# Reshaping a minibinder for a DUF2225 protein

The target is a DUF2225 domain-containing protein from Petrotogaceae.

Target sequence: MDDFIKDFVQCPICGNEFTYDKVSSTSIKVSSYDLDLKPEYREINVSLYSLITCPNCLFTFQEKDKQNIVDYVNKNDNFIKITQFLEYIKTIYNSEVDNSFEKSDEFYRDQLFIATEIYSILGQTLEVIKIMIKLSWYYREKNDEEKELGILYYCEKLLEKEYQNFSKEDDFIFALFYLGYINYRFNRKKEAARYLDYLLKDYKNSSNPYLKAAKNLRGELR

Starting binder sequence: MDMDELFWKLLDKADKETEGMTKEEAIAWVDELSEELGGHNPVVLLIIKLFVSSPEYKRERRRRRQ

Predicted complex (target, then binder):
Amino acid sequence: MDDFIKDFVQCPICGNEFTYDKVSSTSIKVSSYDLDLKPEYREINVSLYSLITCPNCLFTFQEKDKQNIVDYVNKNDNFIKITQFLEYIKTIYNSEVDNSFEKSDEFYRDQLFIATEIYSILGQTLEVIKIMIKLSWYYREKNDEEKELGILYYCEKLLEKEYQNFSKEDDFIFALFYLGYINYRFNRKKEAARYLDYLLKDYKNSSNPYLKAAKNLRGELR
Amino acid sequence: MDMDELFWKLLDKADKETEGMTKEEAIAWVDELSEELGGHNPVVLLIIKLFVSSPEYKRERRRRRQ
């Protein structure tokens, strides 16, 4: 019956209390996955509801981080840098904040851009890449290949720079997979195969779902 | 203005303004733009810097827009 649950949060930057809608777990229905594991949802595009934006100060963060976001903001000089960024954004951003089930794709796109800057300030490089991959999915949905590939080019360059500094096995698997995928999208078959073969060879015993995705993608290179 | 409009207009402006520049000159131009914007969009400006410093990508982007 109810596909959405209303929840609430206090903004860790300005203290504003507000509500947002999130998708009920029983309403998440995936029909298929793209080669890069973009989910194709059957009814509700669950991705639209992954980001929360404070209507007072525009602070934007991932719903999954709700329990930890206060700690993230209060590390180092993050609070000051985020506040300065948001004061700038408030001078230029003129769209209404909508955290309800009626939120638009265009607002979600804007949330993704704001979140990339926020998570960069938080020093969470892998999350920045994951958010930008979701932005590439937005442009894929709009059939805007120029913008999709432009975002993937950025993801490629950031991954190339940073992936050898990742310490967790799953993060390194993620990086190798997307480096392979992005090279495939730019028609660089040899480079794509190199990343995917490295992933499949060195992590062959992992249960990580990117292993199966890598096998599928490797098959596309033949 | 929305964030999509901001980003892609800045990229278009940077692409036009850095036409004919060396990689180093284009990077310097983006750094000056960053100072004019008060340093507030570090990720967006980094993306723009990567684009304008890659002749292959500039050529490909222009081809796709034609």

All structures and outcomes here are predicted by computer, not measured in a lab.

## Round 1: Asp2Asn + Asp4Leu + Phe7Leu

The binder's Asp2, in its opening loop, forms a salt bridge with target Arg109. In helix 1, Asp4 pairs with target Lys147 and hydrogen-bonds to Tyr139, while Phe7 rests against target Phe113.

The variant underperforms the starting design in silico, so the start remains the template, the best design so far. No reliable complex emerges, but removing charges and an aromatic ring probably sacrifices both attraction and packing.

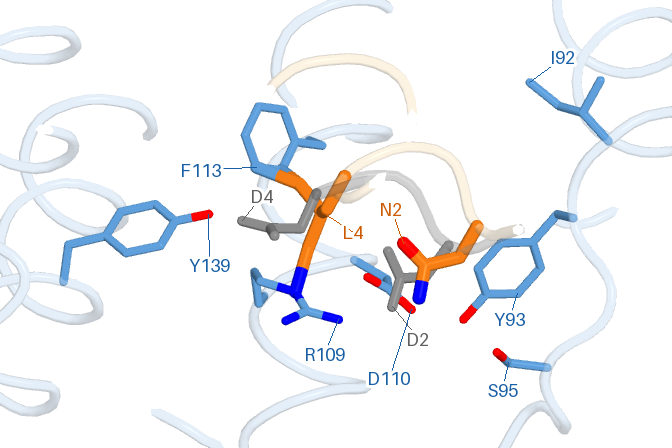
Asp4Leu and Asp2Asn, with old side chains in gray, new ones in orange, and target residues including Arg109 and Tyr139 in blue. Throughout, dashed lines are the polar contacts of just the one model drawn; a bond that most other predictions lack is treated as absent in the text.

## Round 2: Met3His + Asp4Tyr + Val43Gln

Binder Met3, in helix 1, nestles among target Ile89, Tyr93, Asp110, Phe113 and Ile114. Asp4 pairs with target Lys147, and Val43, in helix 3, meets target Thr116 and Glu117.

This combination underperforms the template. Its placement is uncertain, though polar histidine may suit Met3's largely greasy pocket poorly, and tyrosine cannot replace a salt bridge.

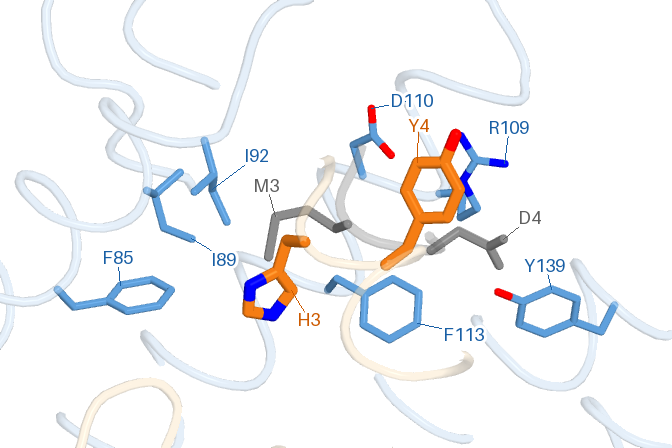
Met3His and Asp4Tyr near target Ile89, Phe113 and Tyr139.

## Round 3: Asp2Tyr + Met3Lys

Tyrosine replaces the binder aspartate paired with target Arg109, and lysine replaces the pocket-filling methionine.

In silico, the pair underperforms, leaving no trustworthy contacts to inspect. Burying a charge among hydrophobic residues is a plausible cost, as is giving up the salt bridge.

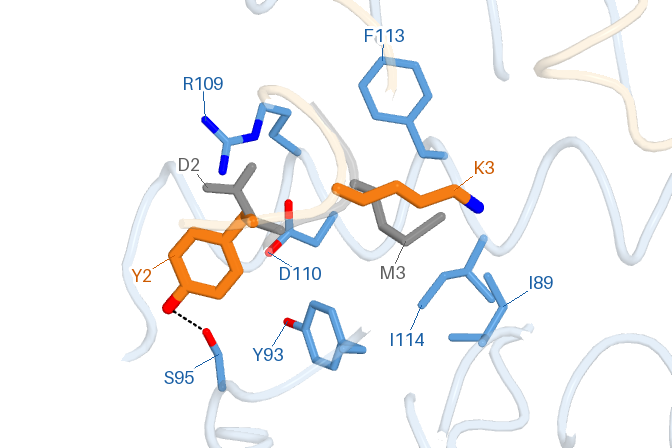
Met3Lys and Asp2Tyr with target Tyr93, Arg109 and Phe113.

## Round 4: Arg61Lys + Arg64Lys

In binder helix 4, Arg61 forms a salt bridge with target Glu146, and Arg64 lies against target Leu149.

The variant performs about level with the template and is not kept. Lys61 only grazes target Glu146, Lys64 skims target Glu145 and Leu149, and binder Tyr57 loses contact with target Gly150. The original contacts seem to contribute little.

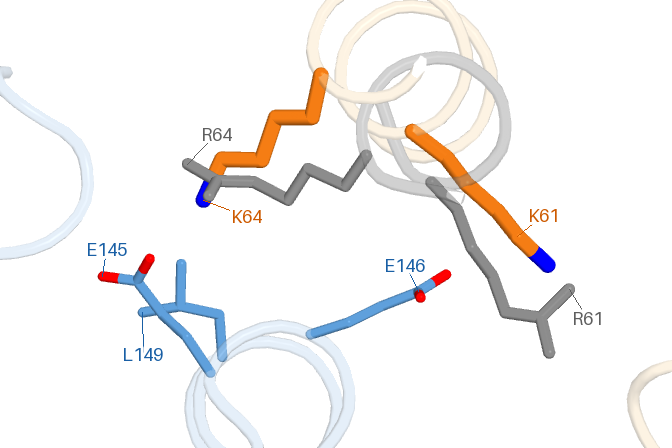
Arg64Lys and Arg61Lys beside target Glu145, Glu146 and Leu149.

## Round 5: Trp8Ile + Leu50Val + Phe51Tyr

Binder Trp8, in helix 1, hydrogen-bonds to target Tyr139 and touches Lys147 and Ile151. In helix 3, Leu50 meets target Tyr154, and Phe51 covers target Gly150 and Tyr153.

The trio underperforms in silico. Without a dependable structure, the cause is unclear. Isoleucine and valine branch near the backbone, which helices tend to disfavor, and tyrosine's hydroxyl may be awkward to bury.

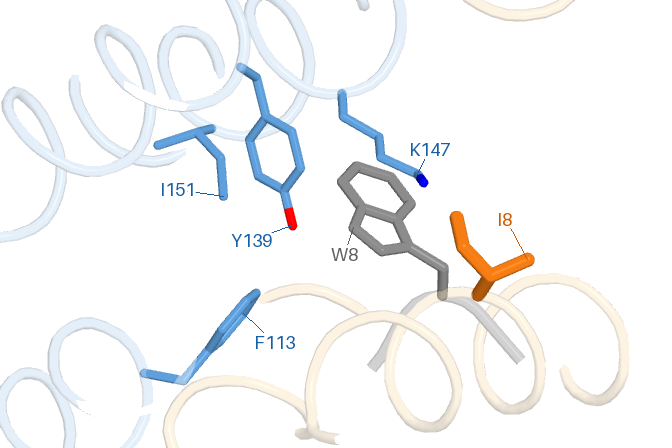
Trp8Ile near target Tyr139, Lys147 and Ile151.

## Round 6: Phe51Ile

This change removes the binder ring lying over target Gly150 and Tyr153.

Computed performance is essentially unchanged, and the template stays. Ile51 touches target Tyr153 and Tyr154, while binder Arg61 loses its salt bridge. An aromatic ring appears optional here.

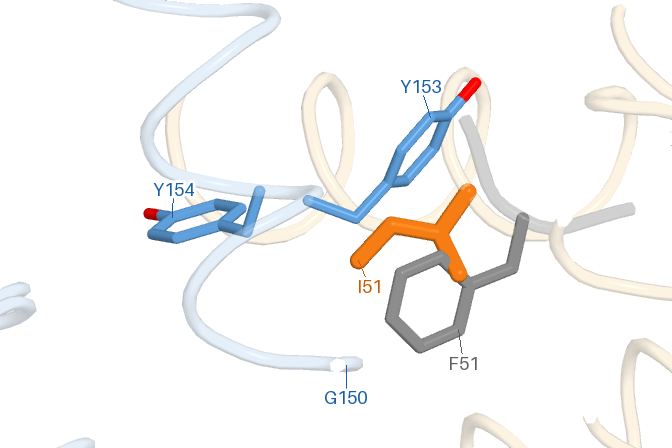
Phe51Ile with target Gly150, Tyr153 and Tyr154.

## Round 7: Val43Arg

Binder Val43 sits against target Thr116 and Glu117, hydrogen-bonding to the latter through its backbone.

Arginine roughly matches the template in silico and is not carried forward. It keeps the backbone bond and touches target Glu117 and Ser120, without forming a salt bridge. The position may have some latitude because that bond needs no particular side chain.

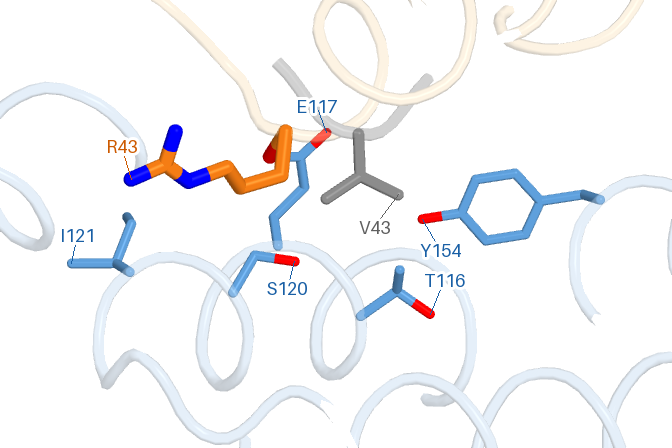
Val43Arg beside target Thr116, Glu117 and Ser120.

## Round 8: Met3Arg + Leu46Phe

Binder Met3 fills the pocket around target Phe113, whereas Leu46, in helix 3, only brushes target Tyr154.

The result underperforms and cannot be placed with certainty. Every polar replacement for Met3 has now fared poorly, suggesting a hydrophobic preference, although each comes with other changes.

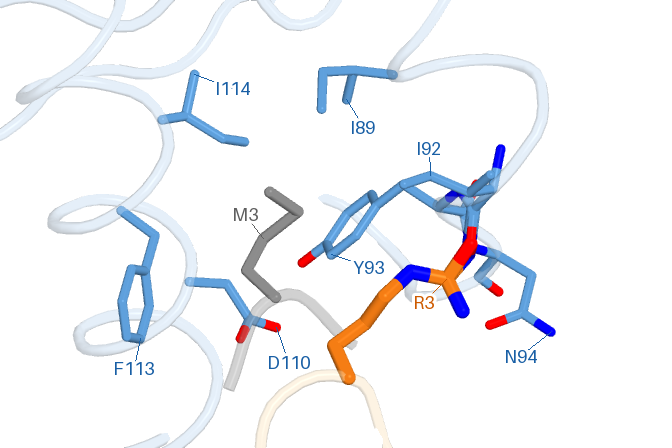
Met3Arg among target Ile89, Tyr93, Phe113 and Ile114.

## Round 9: Tyr57Met

Tyr57, in binder helix 4, leans on target Gly150 and Tyr153.

Methionine outperforms tyrosine in silico, making this variant the template. Met57 contacts target Tyr153 and Tyr154, and binder Arg64 gains contact with target Glu146. A flexible, nonpolar chain may fit against these target rings more easily than another rigid ring does.

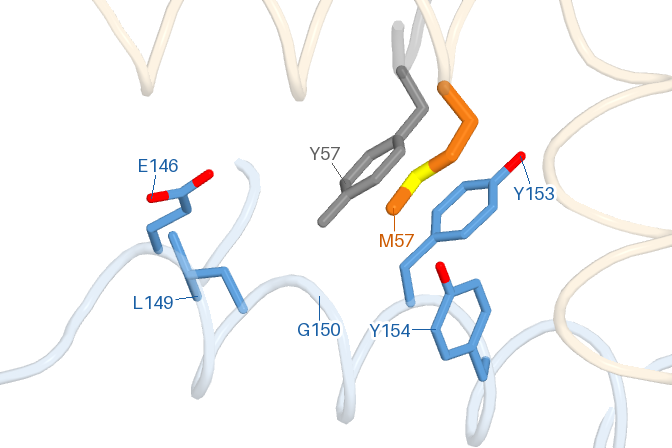
Tyr57Met with target Gly150, Tyr153 and Tyr154.

## Round 10: Phe7Val + Glu60Asp

In the new template, binder Phe7 touches target Phe113 and Tyr154. Glu60, in helix 4, just reaches target Phe186.

The variant underperforms by a wide margin, and its binding geometry is unresolved. Phe7Val is the likelier cause, since valine lacks the reach to span those aromatic residues, but neither change is tested alone.

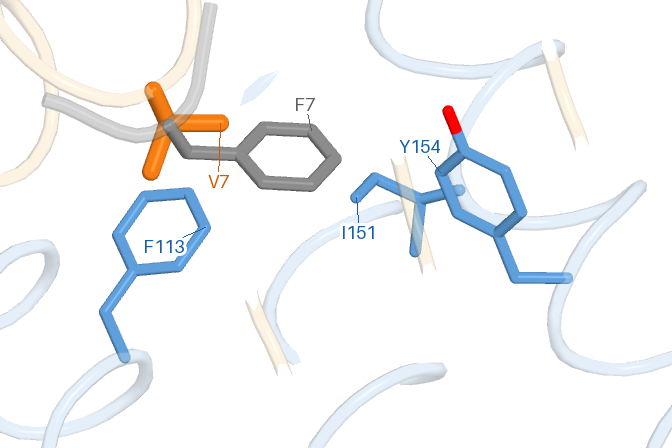
Phe7Val near target Phe113, Ile151 and Tyr154.

## Round 11: Asp2Thr + Asp4Trp

These binder aspartates pair with target Arg109 and Lys147, respectively, and Asp4 also hydrogen-bonds to target Tyr139.

Replacing both makes the design underperform severely in silico. No credible arrangement is predicted. The lost charge pairing could be responsible, as could tryptophan's bulk.

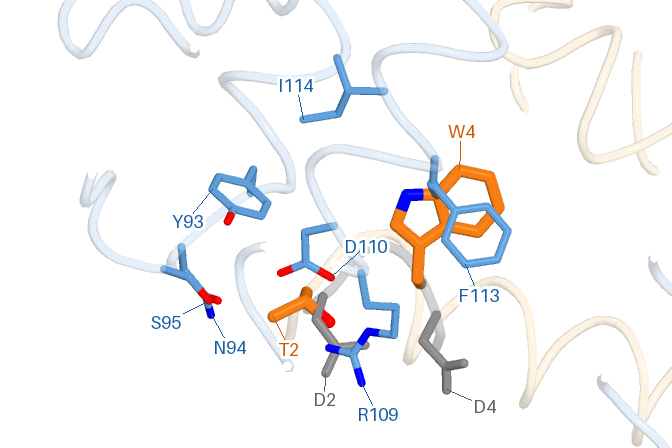
Asp4Trp and Asp2Thr with target Arg109, Asp110 and Phe113.

## Round 12: His40Phe + Arg64Thr

His40, in a binder loop, lies against target Gln84, Phe85 and Tyr88. Arg64 contacts target Glu146 and Leu149.

This pair greatly underperforms the template, with no reliable contacts to explain why. One possibility is that histidine's smaller, polar ring suits this partly polar patch better than phenylalanine's.

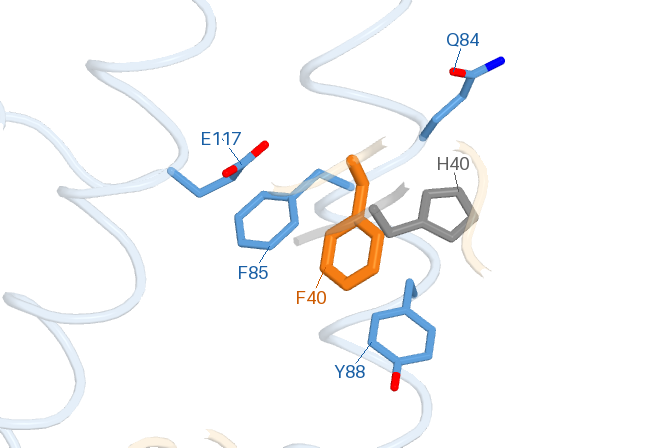
His40Phe beside target Gln84, Phe85 and Tyr88.

## Round 13: His40Phe + Val43Leu + Arg65Tyr

The same loop change now accompanies changes at binder Val43, beside target Thr116 and Glu117, and at Arg65, which lightly touches target Glu146 from helix 4.

In silico, the design underperforms heavily, and its position on the target is uncertain. His40Phe is common to this setback and the previous one, making it a suspect without isolating its effect.

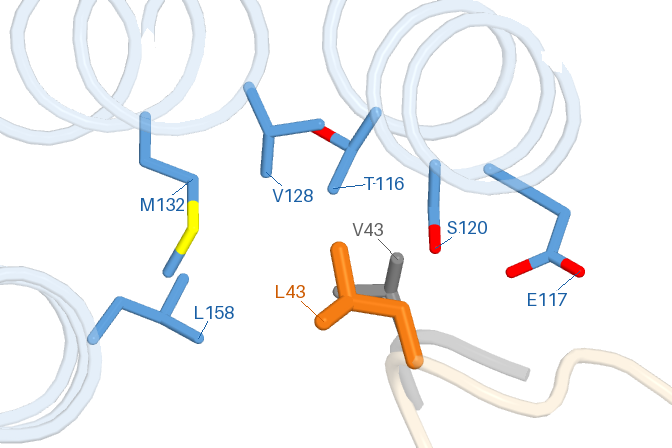
Val43Leu near target Thr116, Glu117 and Met132.

## Round 14: Trp8Asn + Phe51Met

Binder Trp8 still hydrogen-bonds to target Tyr139 and rests on Lys147 and Ile151. In this template, Phe51 makes only glancing contact with target Tyr154.

The variant far outperforms the template in silico and replaces it. Asn8 hydrogen-bonds to target Lys147, and Met51 settles against target Glu146 and Gly150. Binder Phe7 and Val43 gain contacts with target Lys147 and Tyr154, respectively, and binder Asn41 hydrogen-bonds to target Tyr88.

Shedding bulky rings may let the whole binder seat better, though the credit cannot be divided. Tryptophan's extensive contacts are evidently dispensable, so their loss alone is an unlikely explanation for round 5.

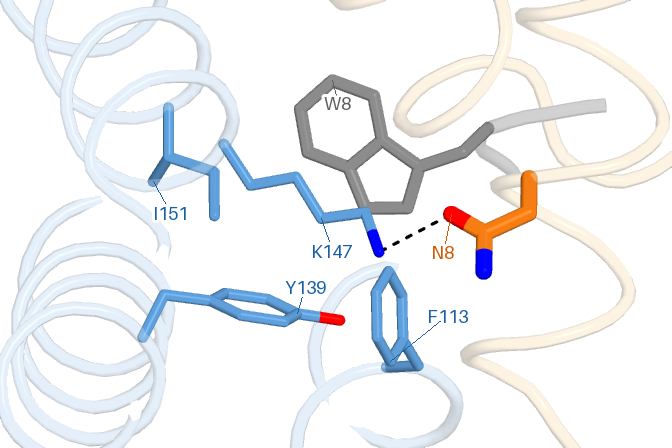
Trp8Asn with target Tyr139, Lys147 and Ile151.

## Round 15: Val44Met + Leu46Asn + Arg64Leu

In binder helix 3, Val44 touches target Phe113 and bonds through its backbone to Glu117, while Leu46 rests on target Tyr154. Binder Arg64 forms a salt bridge with target Glu145 and touches Glu146 and Leu149.

Together the changes outperform the template in silico, and all are kept. Met44 preserves valine's contacts, Asn46 adds a hydrogen bond to target Tyr154, and Leu64 lies against target Glu145 and Glu146. Binder Ile47 gains target Gly150 and Ile151, and Glu56 gains target Phe186, while Leu50 loses target Lys157. The added bond and packing may outweigh the lost salt bridge.

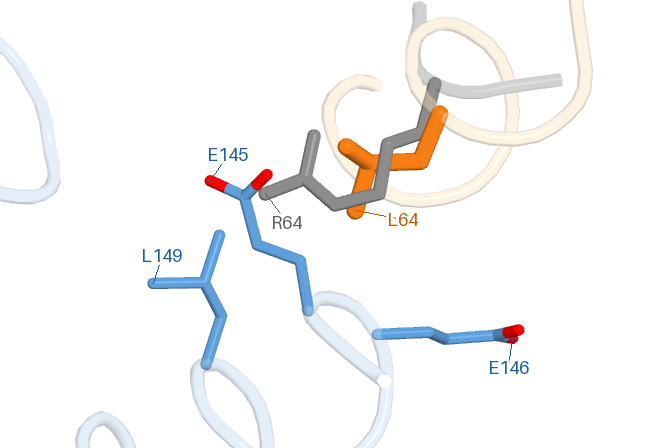
Arg64Leu beside target Glu145, Glu146 and Leu149.

## The best design

The round 15 variant is the overall best, far outperforming the start in silico with a confidently predicted interface. It carries Trp8Asn + Val44Met + Leu46Asn + Phe51Met + Tyr57Met + Arg64Leu.

Final sequence: MDMDELFNKLLDKADKETEGMTKEEAIAWVDELSEELGGHNPVMLNIIKLMVSSPEMKRERRRLRQ

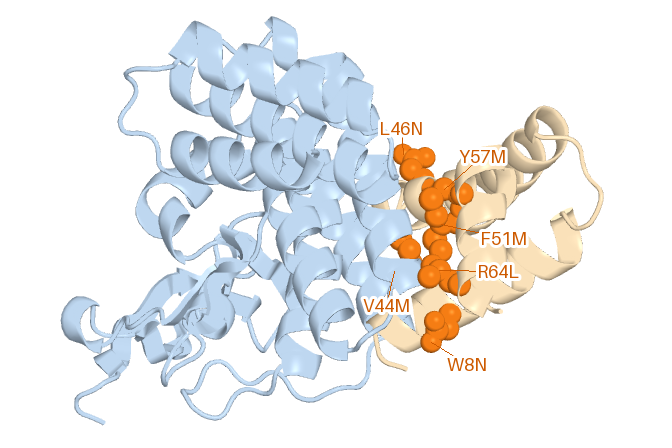
The final complex, with the target in pale blue, the binder in pale orange, and side chains that differ from the start as orange spheres.

## What this target wants

Near the binder's N-terminus, the predictions favor hydrophobic Met3 in the pocket around target Phe113, aromatic Phe7 beside it, and acidic Asp2 and Asp4 facing target Arg109 and Lys147. They also favor keeping His40 against target Tyr88. Polar residues at position 3, a small residue at 7, uncharged replacements for the aspartates and phenylalanine at 40 all look worth avoiding, though that evidence comes from combined changes.

Along the target helix from Glu146 to Tyr154, the predictions favor flexible, nonpolar side chains: Met57, supported by a single change, and Met51, alongside the retained Ile47 and Leu50. Small hydrogen-bonding residues at binder positions 8 and 46 feature in the best combinations, meeting target Lys147 and Tyr154. Binder positions 43 and 44 hold target Glu117 through their backbones and allow some variation, while the arginines at 61 and 64 appear replaceable.